Substitutions in a minibinder against the bacterial nucleoid protein Hbs

Target, Hbs: MNKTELIDHIAQQADISKAAAGRALDAVIGGVKGTLKKGGSVTLVGFGTFAVGKRTARTGRNPRTGAAIKIKAAKVPKFRPGKALKDALN

Starting binder: SIRRIYYQLLFLYDMLADFEDEPEIGRLLDGMKRILDNAKRRGSISPKALRRFFDLVNEALEIMLEVMEEEDAAANQ

All structures and effects described here are model predictions, and none has been checked by experiment.

The first mutant combines L12A and P47Y and is predicted to destabilize the complex severely. In the starting design, which serves as the baseline, binder L12 sits against the target's F47, F50 and F79, and binder P47 rests on target L89. The mutant cannot be placed reliably on the target. Alanine would leave space in the aromatic cluster and tyrosine might crowd L89, but either could be responsible.

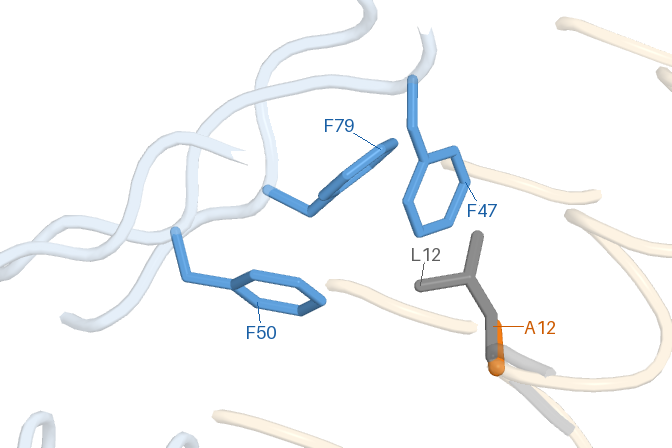
L12A overlaid on the baseline pose near target F47, F50 and F79, with the old side chain gray, the new one orange and target residues blue. Here and below, any dashes link polar atoms that lie close in one sampled model; the description keeps to bonds found in a majority of the models.

With I25M and F54L, the binder is predicted to bind far worse. Binder F54 lies against target F79, P81 and L85, whereas the mutant docks differently and brings L54 to target P63. Position 25 has no persistent target contact with either side chain, and the contacts do not reveal what drives the move.

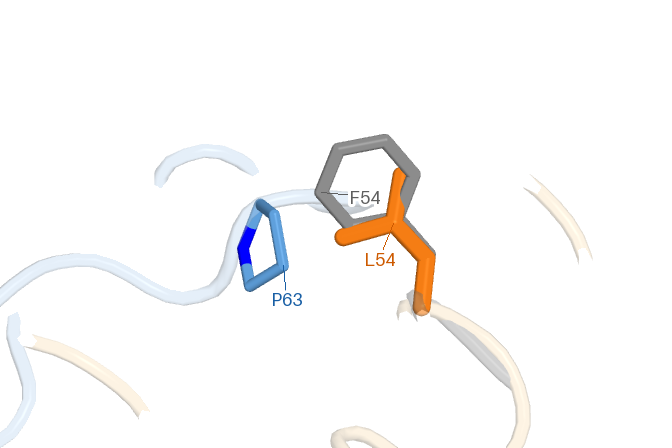
F54L beside target P63, with the previous binder overlaid on the mutant's pose.

Pairing D14V with F54L is predicted to improve binding. Binder D14 touches target K3, and valine keeps that contact while adding target L6, plausibly a better match for a nonpolar side chain. L54 stays on target F79 and P81 and exchanges L85 for L89, while binder L50 picks up L85. Leucine can evidently fit here, though neither substitution can be credited alone. This mutant becomes the baseline.

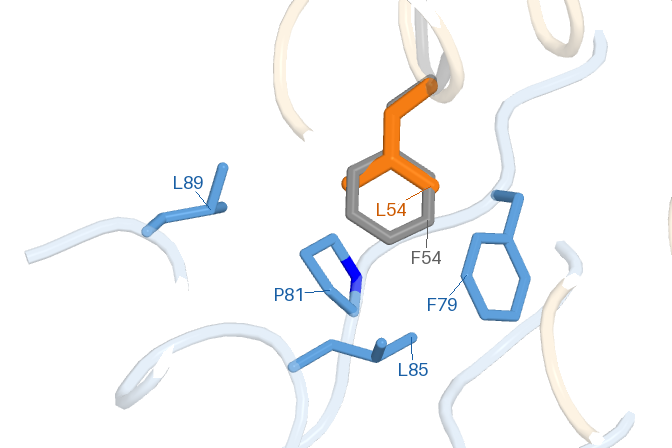
F54L among target F79, P81, L85 and L89.

R4E, I5M, E62D and L65P together score far below the baseline. Binder L65 spans target K37, K75 and P77; proline shifts to A74, V76 and P77 and may distort the binder's third helix. D62 replaces a salt bridge to target R55 with a backbone hydrogen bond. Binder E66 now pairs with R55 and M5 reaches target A88, but binder E69 loses its salt bridge to target K75.

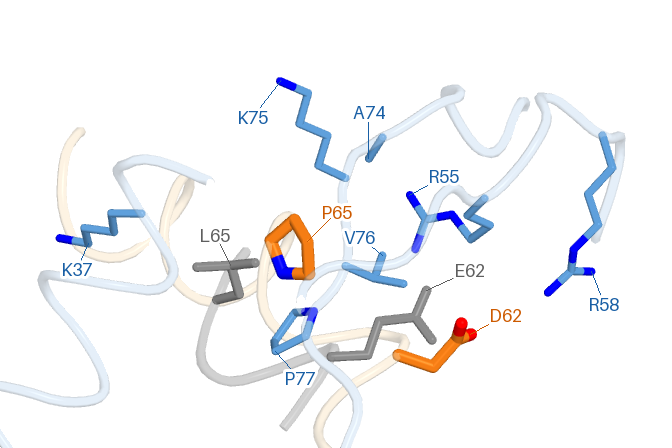
L65P and E62D near target K37, R55, A74, K75, V76 and P77.

For Q8M, L12P, E22N and I25A, the predicted effect is neutral. Binder M8 gives up the glutamine's hydrogen bond to the target G46 backbone, keeps F47 and adds A84 and L85. P12 only grazes target F47, while binder L61 gains target F50. Positions 22 and 25 stay off the target. New nonpolar contacts may offset the losses, but such tolerance of a helical proline is surprising. The baseline stays.

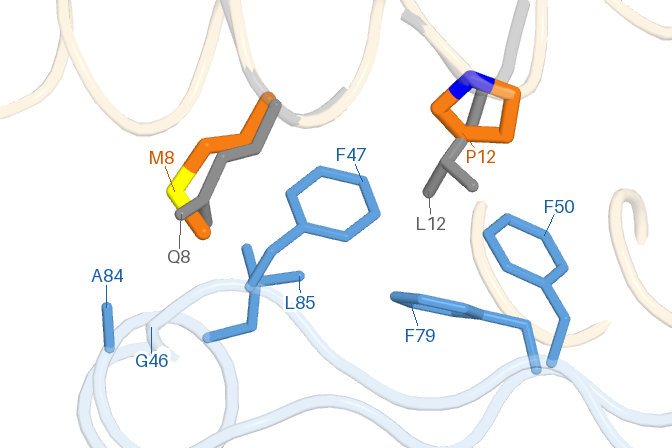
Q8M and L12P with target G46, F47, F50, F79, A84 and L85.

The mutant carrying R4T, I5L, M15D and M68Q is predicted to impair binding greatly, and no dependable pose emerges. In the baseline, binder M15 nestles against target I29, V32 and F50, and binder M68 lies along target K33 and K37. Putting a charged aspartate in the hydrophobic site of M15 is the likeliest cause, although the other substitutions may contribute.

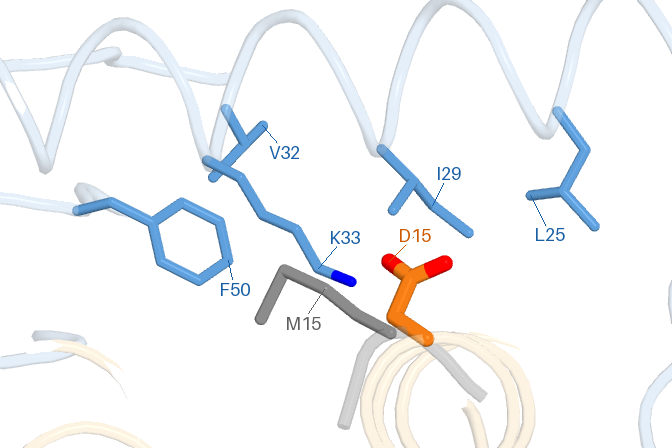
M15D overlaid on the baseline pose near target L25, I29, V32, K33 and F50.

Q8M, L12M, V14I and D72E have a negative predicted effect. Binder M12 retains the target's aromatic cluster, I14 adds target N2, and E72 preserves the salt bridge to target K37. M8 again trades the G46 hydrogen bond for nonpolar contact, and binder L61 moves from target F79 to F50. With so much retained, the contacts offer no clear explanation.

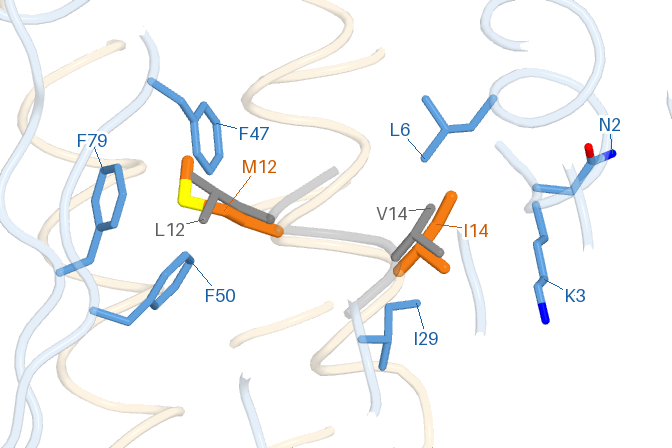
V14I and L12M with target N2, K3, L6, F47, F50 and F79.

Substituting K48R and I63V leaves the predicted stability essentially unchanged. Both are conservative changes at binder positions that do not engage the target before or after. A new contact between binder F19 and target K33 brings no evident advantage, and the baseline is kept.

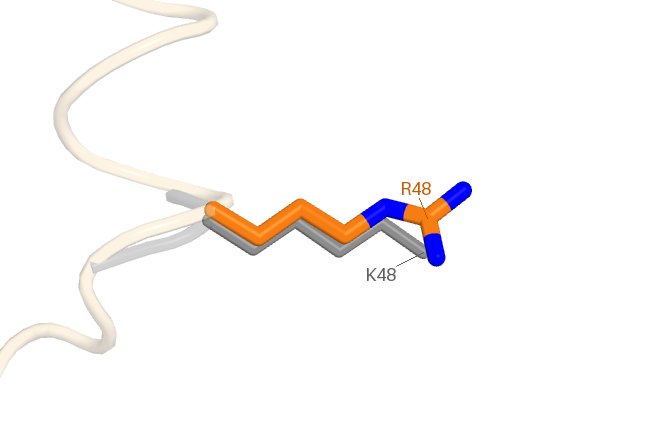
K48R, with no target residue near enough to show.

A mutant with Q8E, A17E, E22N and A49K scores level with the baseline. Binder E8 stays against target F47 but loses the hydrogen bond to G46, as expected if a carboxylate replaces an amide donor. Binder E17 and the binder's own K33 form hydrogen bonds to target N2, which may compensate. Positions 22 and 49 remain outside the interface, and nothing is carried forward.

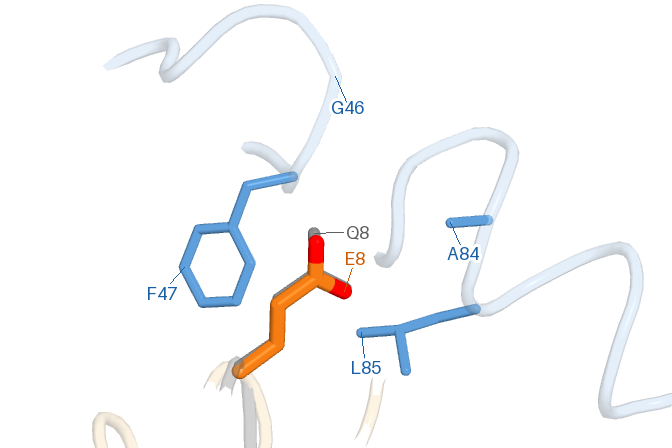
Q8E near target G46, F47, A84 and L85.

R4F, Y7W, L10M and E69N are predicted to destabilize the complex. The larger rings do add contact: binder F4 settles on target A84, and W7 extends from target H9 to E5 and L6. However, binder M10 and Y6 lose packing against target E5, the neutral N69 cannot keep the salt bridge to target K75, and binder E62 loses its pairing with target R55. These losses may outweigh the added aromatic surface.

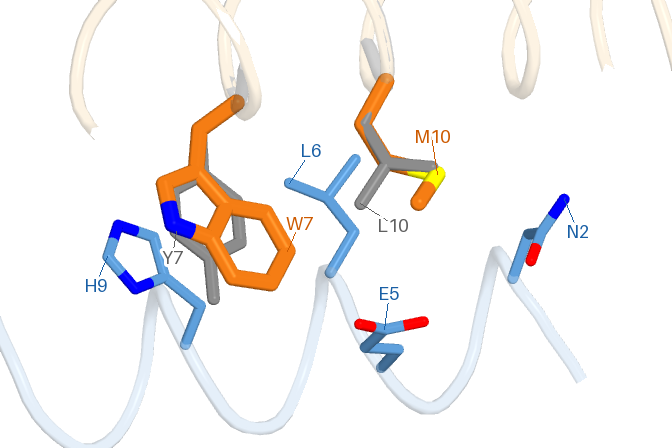
L10M and Y7W beside target N2, E5, L6 and H9.

The L50K and L65F mutant is predicted to bind much worse. Binder L50 covers target L85, A88 and L89; lysine hydrogen-bonds to the A88 backbone but leaves L85 and puts a charge beside a hydrophobic patch. F65 keeps the leucine's partners and adds target L36, yet the salt bridge from binder E69 to target K75 disappears. Either the new charge or the bulkier ring could be costly.

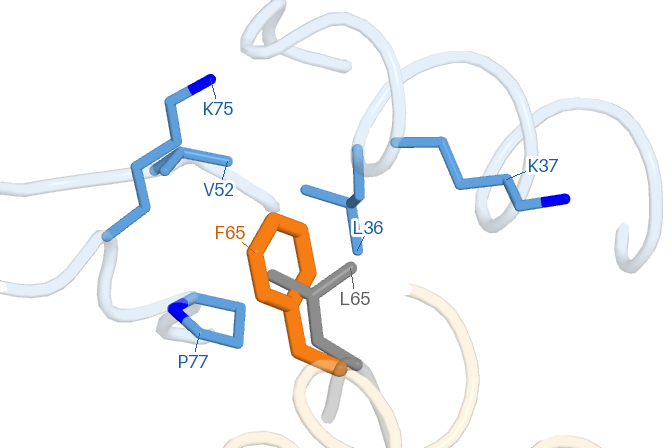
L65F among target L36, K37, V52, K75 and P77.

L9N with E22D has no appreciable predicted effect. Binder position 9 only brushes target L85 as leucine or asparagine, which may explain why a polar side chain is accepted. Position 22 remains clear of the target. Binder R4 and I5 gain contact with target A84, and I5 with A88, but the baseline is not replaced.

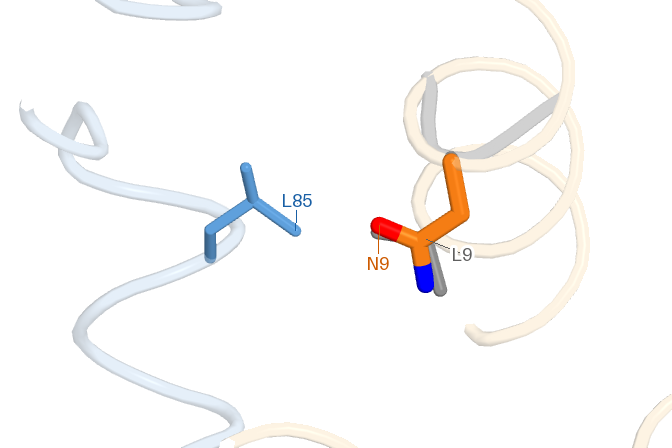
L9N next to target L85.

Combining Y7N, L12I, F19W and M68E is predicted to destabilize the complex sharply. Binder N7 no longer reaches target H9, I12 loses target F50, and binder Y6 releases target E5, including its hydrogen bond. W19 gains target I29 and K33, and E68 forms salt bridges to target K33 and K37. Those gains apparently do not make up for looser contact along the binder's first helix.

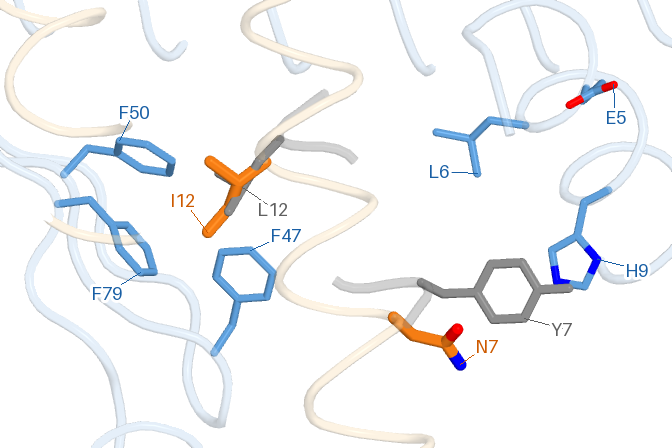
L12I and Y7N with target E5, L6, H9, F47, F50 and F79.

For L9K and L12F, the predicted effect is strongly negative, and the binder finds no well-defined position on the target. Phenylalanine may be too bulky for the space binder L12 occupies among target F47, F50 and F79. Lysine also brings a charge near target L85, so the two effects cannot be separated.

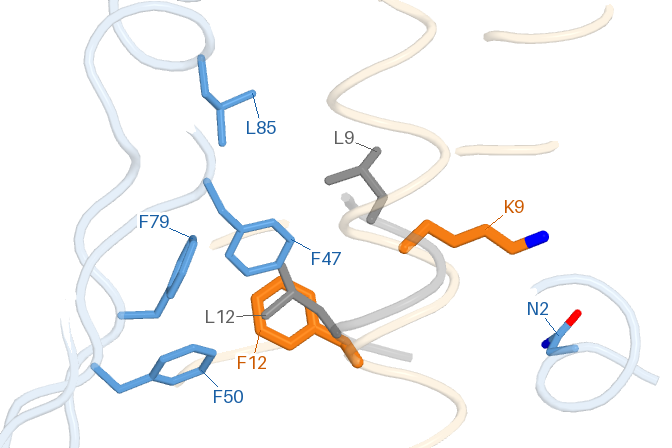
L12F and L9K near target N2, F47, F50, F79 and L85.

R4T, L9N, I25M and E66R are predicted to stabilize the complex. Binder T4 and N9, like their predecessors, only skim target A84 and L85 respectively, and positions 25 and 66 make no lasting target contact. Binder I5 gains target A88, while binder E62 loses its salt bridge to target R55. These small shifts do not explain the gain, especially as the A88 contact also appeared without benefit in the L9N and E22D mutant. All four substitutions enter the new baseline.

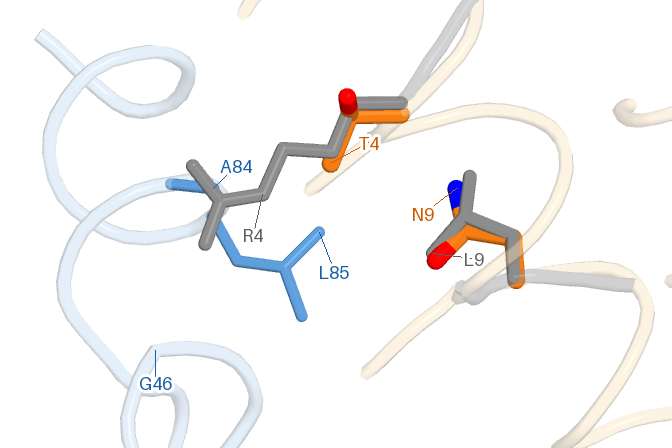
R4T and L9N near target G46, A84 and L85.

With K48R and A60G, predicted binding is about the same. Neither binder position engages the target, and the interface contacts are unchanged. Glycine can weaken a helix, but no net cost shows here. The baseline stands.

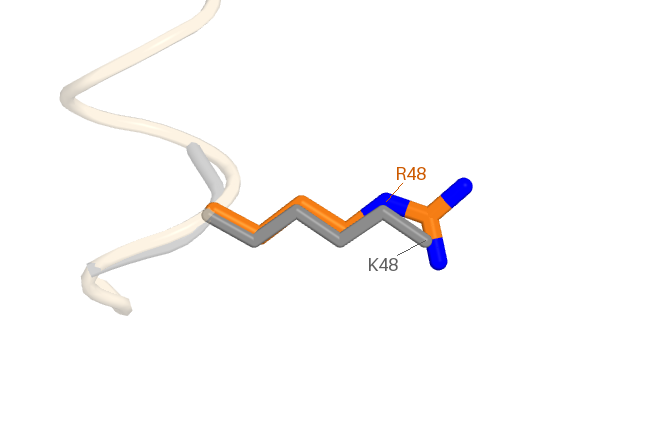
K48R, which has no target residue close enough to draw.

I5Q, Q8R, M64Q and D72Q score well below the baseline, by a large margin and without a credible pose. In the baseline, binder I5 covers target L85 and A88, Q8 hydrogen-bonds to target G46, M64 lies along target K33, and D72 pairs with target K37. The mutant makes nonpolar contacts polar, removes an acidic partner and places arginine by target F47, any of which could matter.

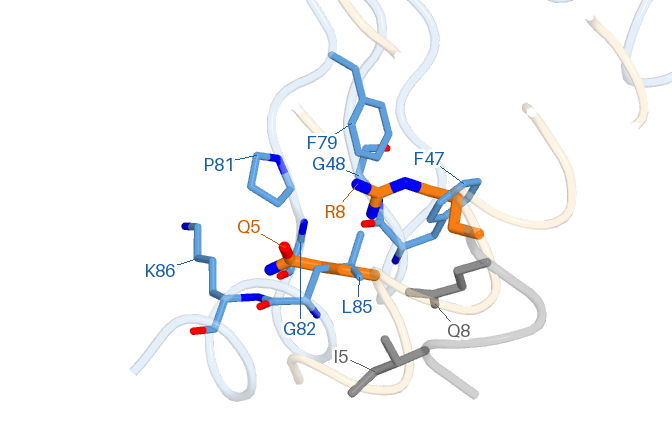
Q8R and I5Q overlaid on the baseline pose near target F47, F79, P81 and L85.

The mutant with Q8M, L16F, R51K and N58D is predicted to impair binding heavily. Binder R51 rests on target L89 and hydrogen-bonds to its backbone, and the shorter lysine does neither. M8 loses the G46 hydrogen bond while gaining target L85. D58 keeps the asparagine's contacts with target K78 and F79, and F16 stays off the target. Since Q8M also occurred in a neutral mutant, losing R51 is a plausible contributor, though it is not isolated.

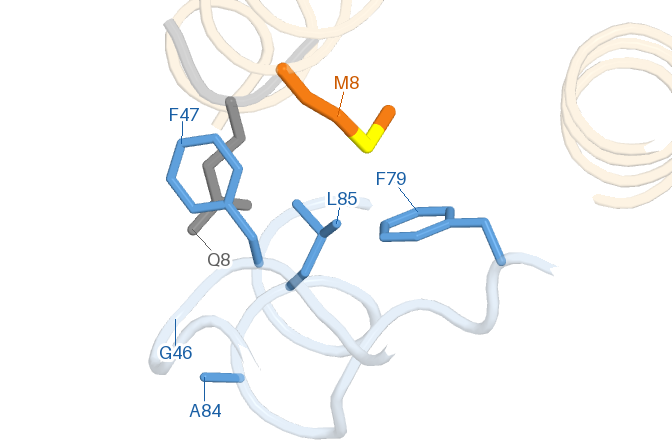
Q8M with target G46, F47, F79, A84 and L85.

On the present baseline, K48R and I63V again make no real difference to predicted binding. Both binder positions remain away from the target. Binder L65 loses contact with target K37 at no apparent cost, and the substitutions are not adopted.

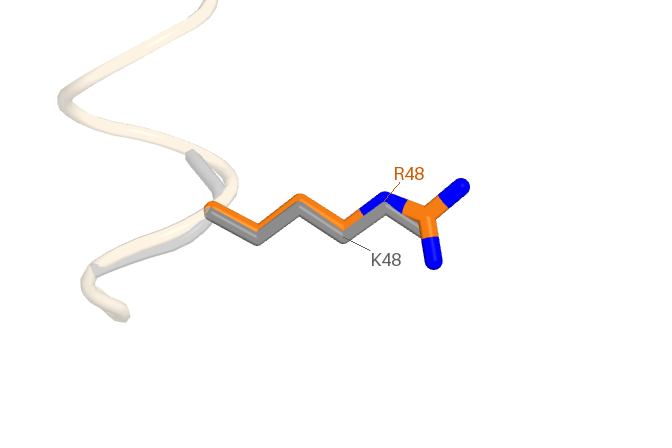
K48R, shown without target residues because none lies nearby.

The best design overall carries R4T, L9N, D14V, I25M, F54L and E66R. It has a confidently modelled interface and is predicted to bind better than the starting binder.

Final binder: SIRTIYYQNLFLYVMLADFEDEPEMGRLLDGMKRILDNAKRRGSISPKALRRFLDLVNEALEIMLRVMEEEDAAANQ

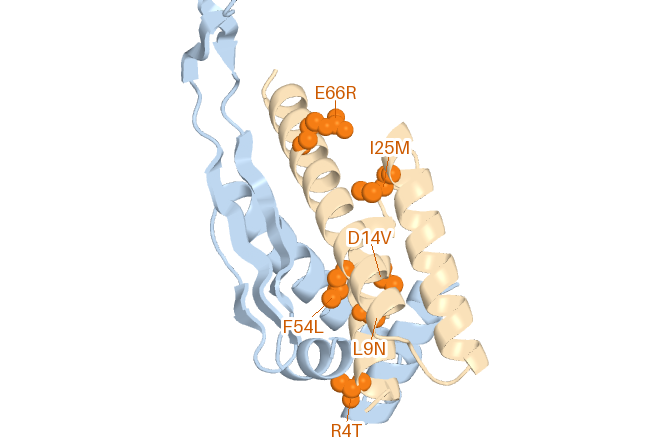
The final complex, with the target pale blue, the binder pale orange and the side chains that differ from the start as orange spheres.

The predictions favor a hydrophobic core supplied by the binder's first and third helices. Binder F11, L12 and M15 cover the target surface formed by L6, L25, V28, I29, V32, F47, F50 and F79. Binder I5, P47, L50 and L54 cover target P81, L85, A88 and L89, and L61 and L65 lie by target P77. Medium-sized nonpolar side chains suit most of these sites, and valine at binder position 14 with leucine at 54 is favored over the original pair. Leucine is the safest choice at binder position 12, although one mutant tolerated proline there.

Around this core, the favored design meets target K33, K75 and K37 with acidic binder D18, E69 and D72, and target E5 with binder Y6 and K40. Binder Y7 rests on target H9, while Q8, N58 and R51 hydrogen-bond to the target backbone at G46, F79 and L89. The bond from Q8 can be lost without a net predicted penalty. Peripheral binder positions such as 22, 48 and 63 accept the changes tried.

The predictions argue against charged or polar residues at binder positions 5, 15 and 50, proline or a bulky ring at 65, and giving up Y7, R51 or the salt bridge from E69. Each warning rests on mutants with several substitutions, so individual contributions remain uncertain. Added bulk or new contacts alone are no guarantee of better predicted binding to this target.